# Substitutions in an antibody Fv against a Poaceae endonuclease/exonuclease/phosphatase domain-containing protein

Target sequence: MKGIFWNSRGLKDLPKRRFLAEASLEHRLDFIALSETGRDNFAPQFLSSLAGGVDFDWHCLPPRGRSGGILLGVRCDSLEVRSVVMGDFAVKFRVRSKVDGFNWALVAVYGAAQPELKPEFLADLVWICGSEQLPILVGGDFNIIRRREEKNNDNFDGRWSFMFNTIIESLDLREIELSGRKFTWA

Starting Fv, numbered sequentially along each chain: VH: QVQLVQSGSELKKPGASVKVSCKASGYTFTGFVINWVRQAPGQGLEWMGWINASTGKPTYAQGFTGRFVFSLDTSVSTAYLQISSLKAEDTAVYYCARSRFVKFGDYAVFIPMDVWGQGTTVTVSS VL: DIQMTQSPSTLSASVGDRVTITCRASQSIRKFLAWYQQKPGKAPKLLIYKADYLESGVPSRFSGSGSGTEFTLTISSLQPDDFATYYCQQLYSAPLTFGQGTKLEIK

Here is the predicted structure of the unmutated complex.
């Protein structure tokens, strides 16, 4: 099972889209989660190109305002989407592996950048993840600095990091170290 | 499967006591709270409070701080509601329902009641 | 304490109708509101959480909206199975108060 969580910062750039397609084919990605897509709809040919022509089941959470947006897709020959939950800041798929019948949940998040919306983002994590009975994988752009080393300037806000770490502990989630963004498996 | 199974209906006289049980199965009991909700005949739902299954600490809504006692037996994943000095107005269906909350400094997030017991009818009459 | 007021108290409608039930909070609860369905003799069933998130297994004809103090539950095309009593509940702060209920009856 291989996947990518990537803050795309828009999808206008052809070299960026080509890189994603090549990575998907080379590594045989089973899922692709893109945040900060900046768009509310995508043509089928555009979506097909992101995965290098491989058949993916895509779902789009539209951006709120001019920022954000989530595009989550799973490889159709690997994973079956059984249900979709669209939150304000997250998309959850309940999926079934076509290889062994394993059921699990895949969550892509894009956290609120605005301080006044961070409580609503944390609530999404608790609500979407906290009631889930299946094994769950959470990833994406949390827009929350968990530790000072994750932020290279003086803008560290310990209050939001404390709240996020409290969620991780309260939901019995574990951090998995990966390239790019950190995510959680339980 | 996740479920809450309550004890059977009770017929009581005024002044007696009753203890309703709520047995949980299919999930980690100590990760949640158990809410108690009252519904008098022909009336709406009334939140009575909850008990935290990890700490044993009850929280009561105003109006339920006297004769109503929440308790647990975590060894059998069971919550209890005890009502003493029963009155006719205690006649109702009593539901248990699981939920969860997470506290973050000044904020709390409450997960809704996704699993309910079937209800226990308590009838108080002379 | 946060008071939750539902309207109407009773609603008569026919199969196929679009119906809307309103829930008003006495103060802002942001989006921390749930909707429940209850049929006679049965426990309540969760339909919607966080104002507009549909619970798993709930038909897509159900939807929620609102934030702050004003919330709605909408059934886009009423089915025979939808005749029930509906309750909102605020989840912003304890006590976790319910609305008084809206009974949806067949016309």
């Amino acid at each position: 099972m291989k996947g990518i969580f990537w803050n795309s910062r828009g999808l206008k750039d052809l070299p960026k889209r080509r890189f994603l397609a090549e990575a998907s084919l080379e590594h045989r990605l089973d899922f692709i989660a893109l945040s900060e897509t900046g768009r509310d709809n995508f043509a089928p040919q555009f979506l097909s190109s992101l995965a290098g022509g491989v058949d993916f089941d895509w779902h789009c959470l539209p951006p709120r305002g001019r920022s954000g947006g989530i595009l989550l897709g799973v490889r159709c020959d690997s994973l079956e989407v059984r249900s979709v939950v669209m939150g304000d800041f997250a998309v959850k798929f309940r999926v079934r592996s076509k290889v062994d019948g394993f059921n699990w949940a895949l969550v892509a998040v894009y956290g609120a950048a605005q301080p006044e919306l961070k409580p609503e983002f944390l609530a999404d994590l608790v609500w979407i993840c906290g009631s889930e009975q299946l094994p769950i994988l959470v990833g994406g752009d949390f827009n929350i600095i968990r530790r000072r080393e994750e932020k290279n300037n003086d803008n560290f806000d310990g209050r939001w990091s404390f709240m996020f770490n409290t969620i991780i502990e309260s939901l019995d989630l574990r951090e998995i170290e990966l390239s790019g963004r950190k995510f959680t498996w339980a | 499967q996740v479920q809450l199974v309550q004890s059977g209906s009770e017929l009581k006289k005024p002044g007696a006591s009753v203890k309703v049980s709520c047995k949980a199965s299919g999930y980690t009991f100590t990760g949640f709270v158990i809410n108690w909700v009252r519904q008098a005949p022909g009336q709406g739902l009334e939140w009575m409070g909850w008990i935290n299954a990890s700490t044993g600490k009850p929280t009561y809504a105003q109006g339920f701080t006297g004769r109503f006692v929440f308790s647990l037996d975590t060894s059998v994943s069971t919550a209890y509601l005890q009502i003493s000095s029963l009155k006719a107005e205690d006649t109702a269906v009593y539901y248990c329902a699981r939920s969860r909350f997470v506290k973050f400094g000044d904020y709390a997030v409450f997960i809704p009641m996704d699993v309910w017991g079937q209800g226990t009818t308590v009838t108080v009459s002379s | 304490d946060i008071q939750m007021t539902q309207s109407p108290s009773t609603l008569s409608a026919s199969v196929g109708d679009r119906v809307t039930i309103t829930c008003r909070a006495s103060q802002s609860i942001r989006k921390f509101l749930a909707w429940y369905q209850q049929k006679p003799g049965k426990a309540p069933k969760l339909l919607i959480y966080k104002a507009d998130y549909l619970e798993s297994g709930v038909p897509s004809r159900f939807s929620g909206s609102g934030s702050g103090t004003e919330f709605t539950l909408t059934i886009s095309s009423l089915q025979p199975d939808d005749f029930a009593t509906y309750y909102c509940q605020q989840l912003y702060s304890a006590p976790l108060t319910f609305g008084q209920g809206t009974k949806l009856e067949i016309k």

All structures and binding outcomes were predicted, and none came from measurement.

Mutant 1. The predicted binding verdict for VH R98Y was no appreciable change. The substitution exchanged a positive charge in CDR-H3 for an aromatic ring. Neither the starting design nor the mutant could be placed reliably on the target, so there were no contacts to compare. The starting design remained the running best.

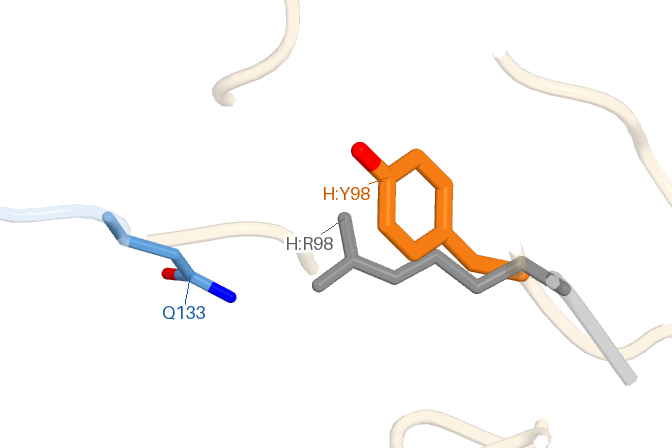
VH R98Y near target Q133, with the old side chain gray, the new one orange and target residues blue. Throughout, dashed lines are the polar contacts of just the one model drawn; only those that persist from model to model count as bonds in the text.

Mutant 2. Once VL Y92E was introduced, the Fv became a tighter binder in the prediction. The uncertain placement gave way to a defined pose, yet the new CDR-L3 glutamate made no consistent contact with the target. Its benefit was presumably indirect, perhaps through local charge or loop conformation. This mutant became the running best.

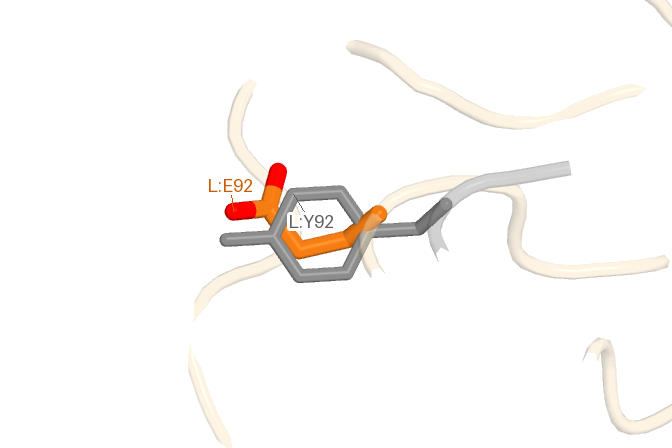
VL Y92E, with no target residue close enough to be drawn.

Mutant 3. On the prediction, VH R100N with VL Y49I made binding much weaker. VH R100, in CDR-H3, had rested against target G130 and hydrogen-bonded to its backbone. VL Y49, a framework residue, had lain against target W127 and hydrogen-bonded to it. The mutant had no dependable pose. Asparagine lacks the reach of arginine, and isoleucine offers neither a ring nor a hydroxyl, so either change could have been responsible. Both were discarded.

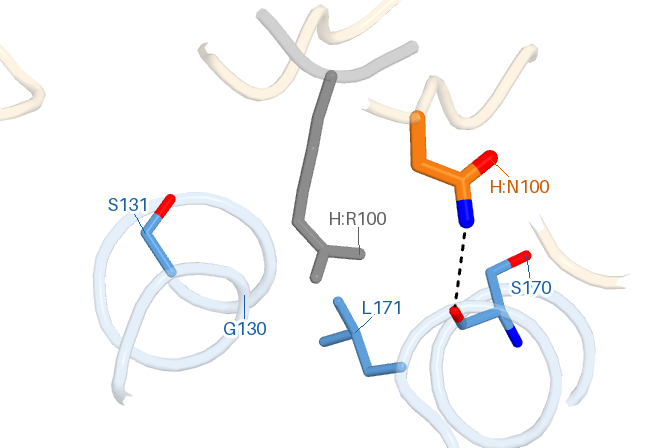
VH R100N with target G130, S131, S170 and L171.

Mutant 4. When VH G105M was applied, predicted binding went down. The CDR-H3 glycine had only grazed target F162, whereas methionine lay against target R159. The added contact thus brought no net benefit. Glycine permits backbone conformations that other residues resist, and the loop may have needed that freedom. VH G105 was retained.

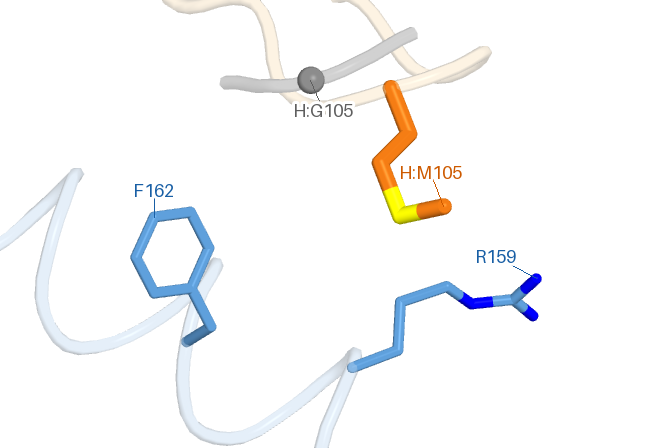
VH G105M with target R159 and F162.

Mutant 5. The variant carrying VH G31K and VL L54V, set against the running best, was a stronger predicted binder. Neither original residue had engaged the target consistently. The new CDR-H1 lysine reached target loop residue D172 and formed a salt bridge, while the CDR-L2 valine brushed target V85 and R94. Elsewhere, VH F104 gained contact with target A123 and V126, VL Y49 met target S131, and VL F32 lost touch with target A123. The charge pair was an attractive explanation, but the substitutions were not tested separately. Both were carried forward.

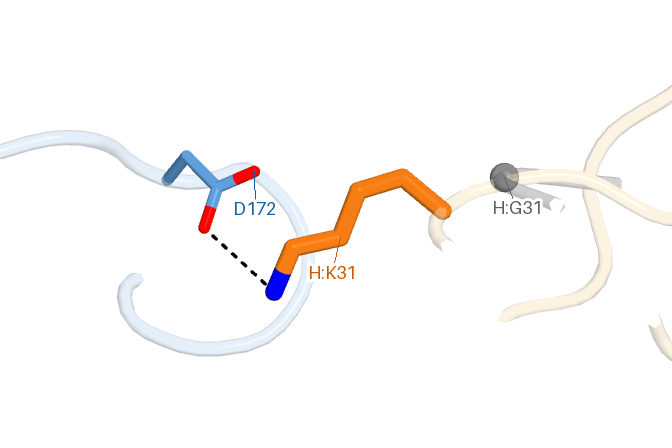
VH G31K with target D172.

Mutant 6. Following VL F32K, the Fv was predicted to bind more weakly. The CDR-L1 phenylalanine had leaned on W127 in the target helix, but lysine found no lasting partner. VL L91 also lost target W127, and VL Y53 left target I128 while gaining contact with target M86, including a hydrogen bond to its backbone. Poorer enclosure of the tryptophan was a plausible cause. The running best stood.

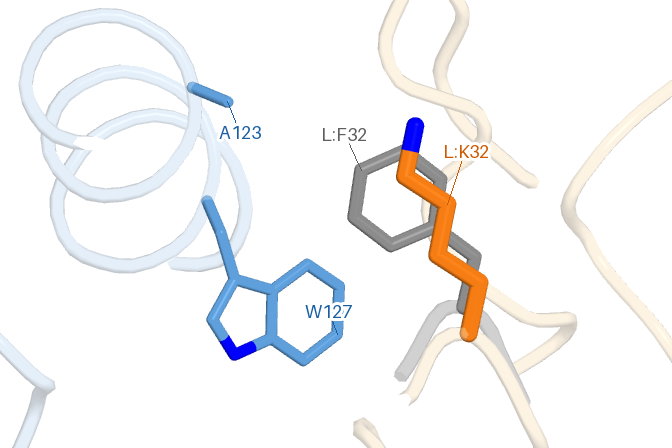
VL F32K with target A123 and W127.

Mutant 7. For VL K50R, the computed verdict was that binding worsened sharply. Like the original CDR-L2 lysine, arginine formed salt bridges with target D88 and D124 and lay against target W127. VH R100 gained a hydrogen bond to the target S170 backbone, but VH F104 lost target A123 and V126, and VL Y49 lost target S131. The contacts at VL position 50 did not explain the decline, although the bulkier guanidinium group may have disturbed the surrounding fit. Lysine was kept.

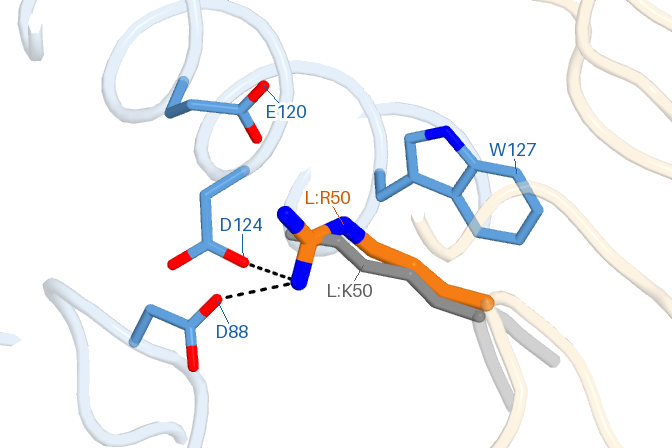
VL K50R with target D88, E120, D124 and W127.

Mutant 8. Once VH I111L and VL E55Q were introduced, the Fv became a tighter modelled binder. In CDR-H3, leucine preserved isoleucine's contacts with target V126 and W127 but met target G130 in place of S131. In CDR-L2, glutamate had only skimmed target R94, whereas glutamine hydrogen-bonded to the target S131 backbone. Its amide can donate a hydrogen bond, which a carboxylate cannot. VH R100 also gained hydrogen bonds to the backbones of target G130 and S170, and VH P112 settled against target S131, although VH F104 lost target V126. The pair appeared to improve the fit around the end of the helix, and both entered the running best, their separate contributions unresolved.

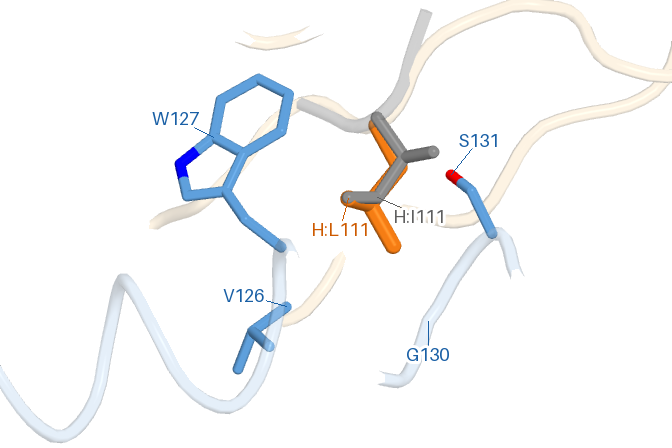
VH I111L with target V126, W127, G130 and S131.

Mutant 9. On this prediction, VL F32K made binding essentially no different. In the updated background, lysine maintained the contact with target W127 that it had lost in mutant 6. The methylene groups of lysine can lie along an aromatic face, so the outcome may have depended on whether the surroundings allowed that arrangement. The running best kept VL F32.

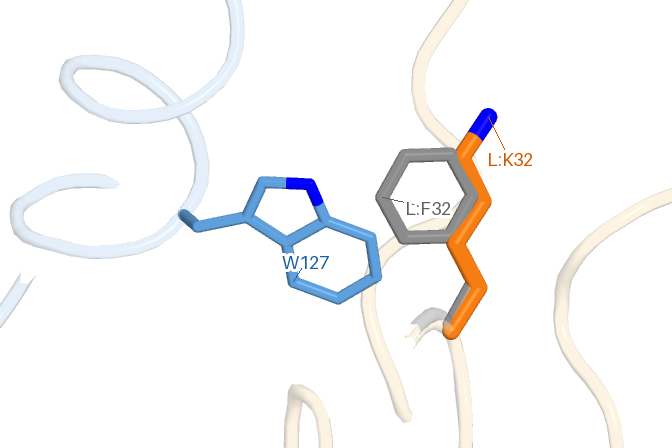
VL F32K with target W127.

Mutant 10. When VL K50F and VL Q55T were applied together, expected binding fell steeply. No credible pose remained. Phenylalanine could not reproduce the lysine's salt bridges to target D88 and D124, and threonine was probably too short to replace the glutamine's hydrogen bond to the target S131 backbone. The damage could not be assigned to either alone, and neither was kept.

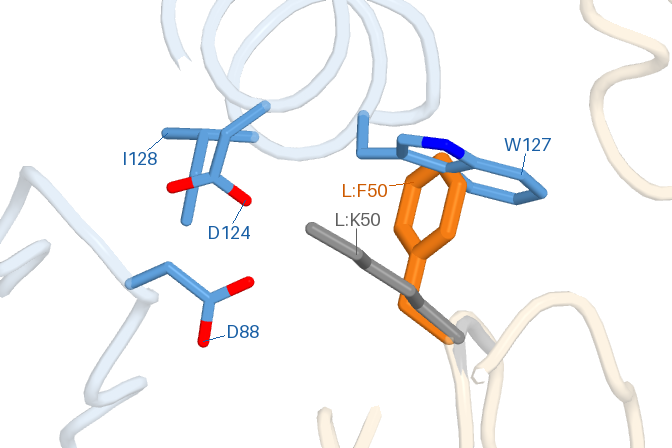
VL K50F, laid onto the earlier design's pose, with target D88, D124, W127 and I128.

Mutant 11. The VH Y107L variant, set against the running best, was a roughly equivalent predicted binder. The CDR-H3 tyrosine had touched target P119 and M163, while leucine held only P119. VH F104 regained target V126, and VL Y53 lost target W127. This nonpolar patch apparently accepted an aliphatic side chain as well as a ring. The running best was unchanged.

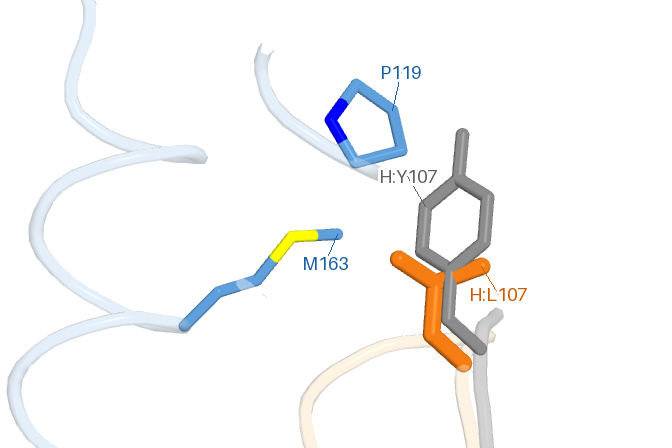
VH Y107L with target P119 and M163.

Mutant 12. Following the reversion VL E92Y, the Fv bound far more weakly in the prediction. Neither residue touched the target consistently. VL R30 gained a salt bridge with target E120, but VH K31 lost its close packing with target D172, and the hydrogen bonds from VH R100 and VL Y53 to the backbones of target G130 and D88, respectively, disappeared. The result agreed with mutant 2 and again suggested an indirect role for the glutamate, which stayed.

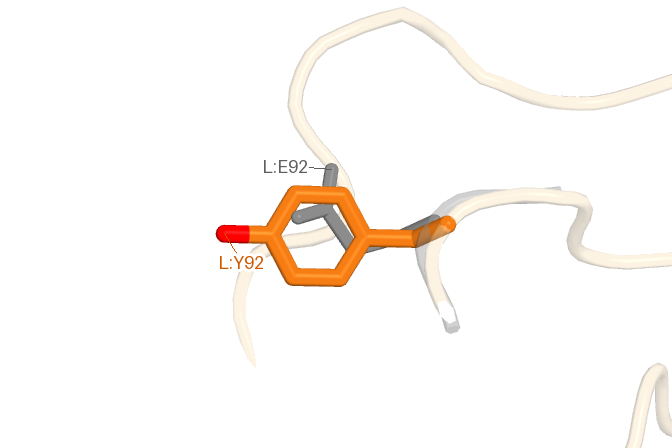
VL E92Y, with no target residue near enough to appear.

Mutant 13. The predicted verdict for VH Y107L combined with VL F32K was that binding held about steady. Leucine this time reached both target P119 and M163, as tyrosine had, and lysine preserved the contact with target W127. VH F104 gained target V126, while VL Y53 lost its hydrogen bond to the target D88 backbone. Substitutions tolerated singly in this background were thus tolerated together, but neither was adopted.

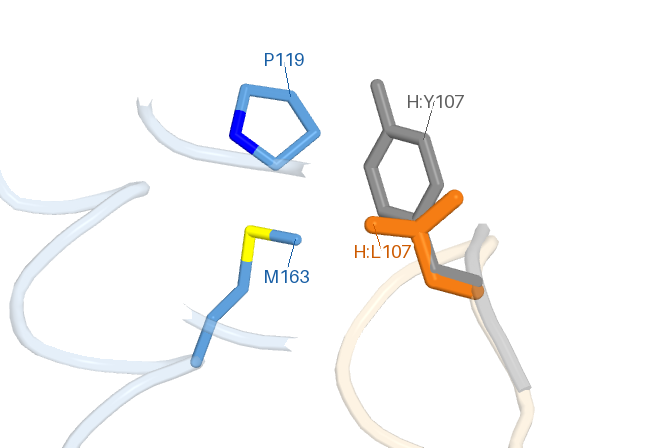
VH Y107L with target P119 and M163.

Mutant 14. Once VH F110Y and VL Q55P were introduced, the Fv became a much weaker predicted binder. Either aromatic residue at this CDR-H3 position only grazed target W127. Proline gave up the glutamine's hydrogen bond to target S131 and merely brushed target R94. Also lost were the hydrogen bonds from VH R100 to the target G130 backbone and from VL Y49 to target K92, along with the contact between VH P112 and target S131. Proline cannot donate a hydrogen bond and may have distorted CDR-L2, though a contribution from the tyrosine could not be excluded. Both were dropped.

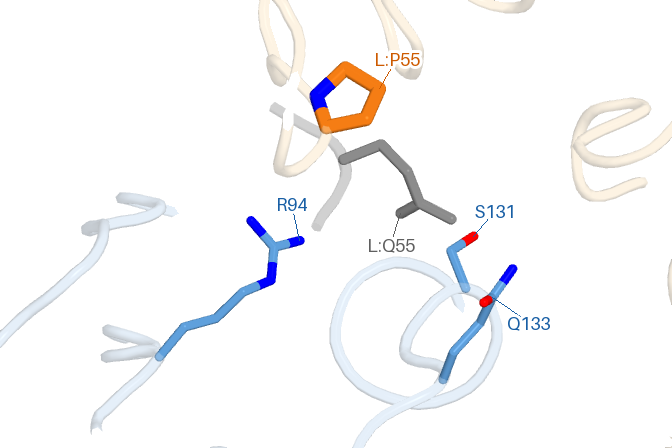
VL Q55P with target R94, S131 and Q133.

Mutant 15. On the prediction, VH L111G with the reversion VL V54L made binding far weaker. VH L111 had covered target V126, W127 and G130, whereas glycine scarcely reached W127. The backbone hydrogen bond between VL position 54 and target R94 vanished as well. The pose shifted: VH F104, P112 and D114 lost target A123, S131 and Q133, respectively, VH R100 moved against target V126, and VL K31 came close to the like-charged target R66. Removal of a central hydrophobic side chain was a likely cause, but it was not isolated. The running best was retained.

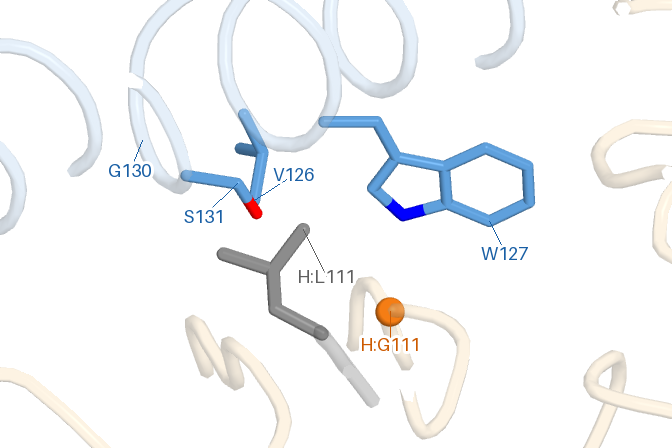
VH L111G with target V126, W127, G130 and S131.

The best design overall was mutant 8, which carried VH G31K and I111L together with VL L54V, E55Q and Y92E. It had a confidently modelled interface and was predicted to bind far better than the starting design.

Final sequence: VH: QVQLVQSGSELKKPGASVKVSCKASGYTFTKFVINWVRQAPGQGLEWMGWINASTGKPTYAQGFTGRFVFSLDTSVSTAYLQISSLKAEDTAVYYCARSRFVKFGDYAVFLPMDVWGQGTTVTVSS VL: DIQMTQSPSTLSASVGDRVTITCRASQSIRKFLAWYQQKPGKAPKLLIYKADYVQSGVPSRFSGSGSGTEFTLTISSLQPDDFATYYCQQLESAPLTFGQGTKLEIK

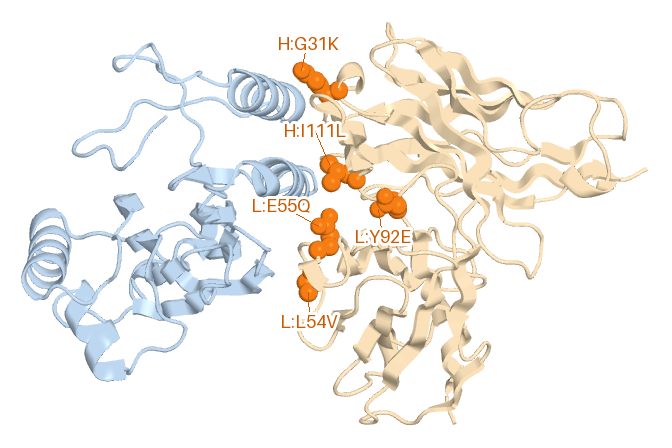
The whole final complex, with the target pale blue, the binder pale orange and the side chains that differ from the start as orange spheres.

The predictions favored a binder that enclosed target W127 and covered the nonpolar helical surface beside it. VH V109, L111 and P112 and VL F32, Y49, K50, Y53 and L91 surrounded the tryptophan, while VH V102, F104 and Y107 extended the coverage across target P119, L122, A123, V126, M163 and I167. Leucine was tolerated at VH 107, as was lysine at VL 32 when it still reached the tryptophan.

Around this core, the favored design placed lysine at VL 50 for target D88 and D124, and lysine at VH 31 for target D172. Long hydrogen-bond donors, VH R100 and VL Q55, reached the target backbone at G130, S170 and S131. Valine at VL 54 accompanied a backbone hydrogen bond to target R94, and glutamate at VL 92 was preferred despite lacking a consistent contact.

The predictions argued against arginine at VL 50, methionine at VH 105 and tyrosine at VL 92. They also disfavored paired substitutions that removed the polar groups of VH R100 and VL Y49, the charge of VL K50, the amide of VL Q55 or the bulk of VH L111, although those losses were never tested alone.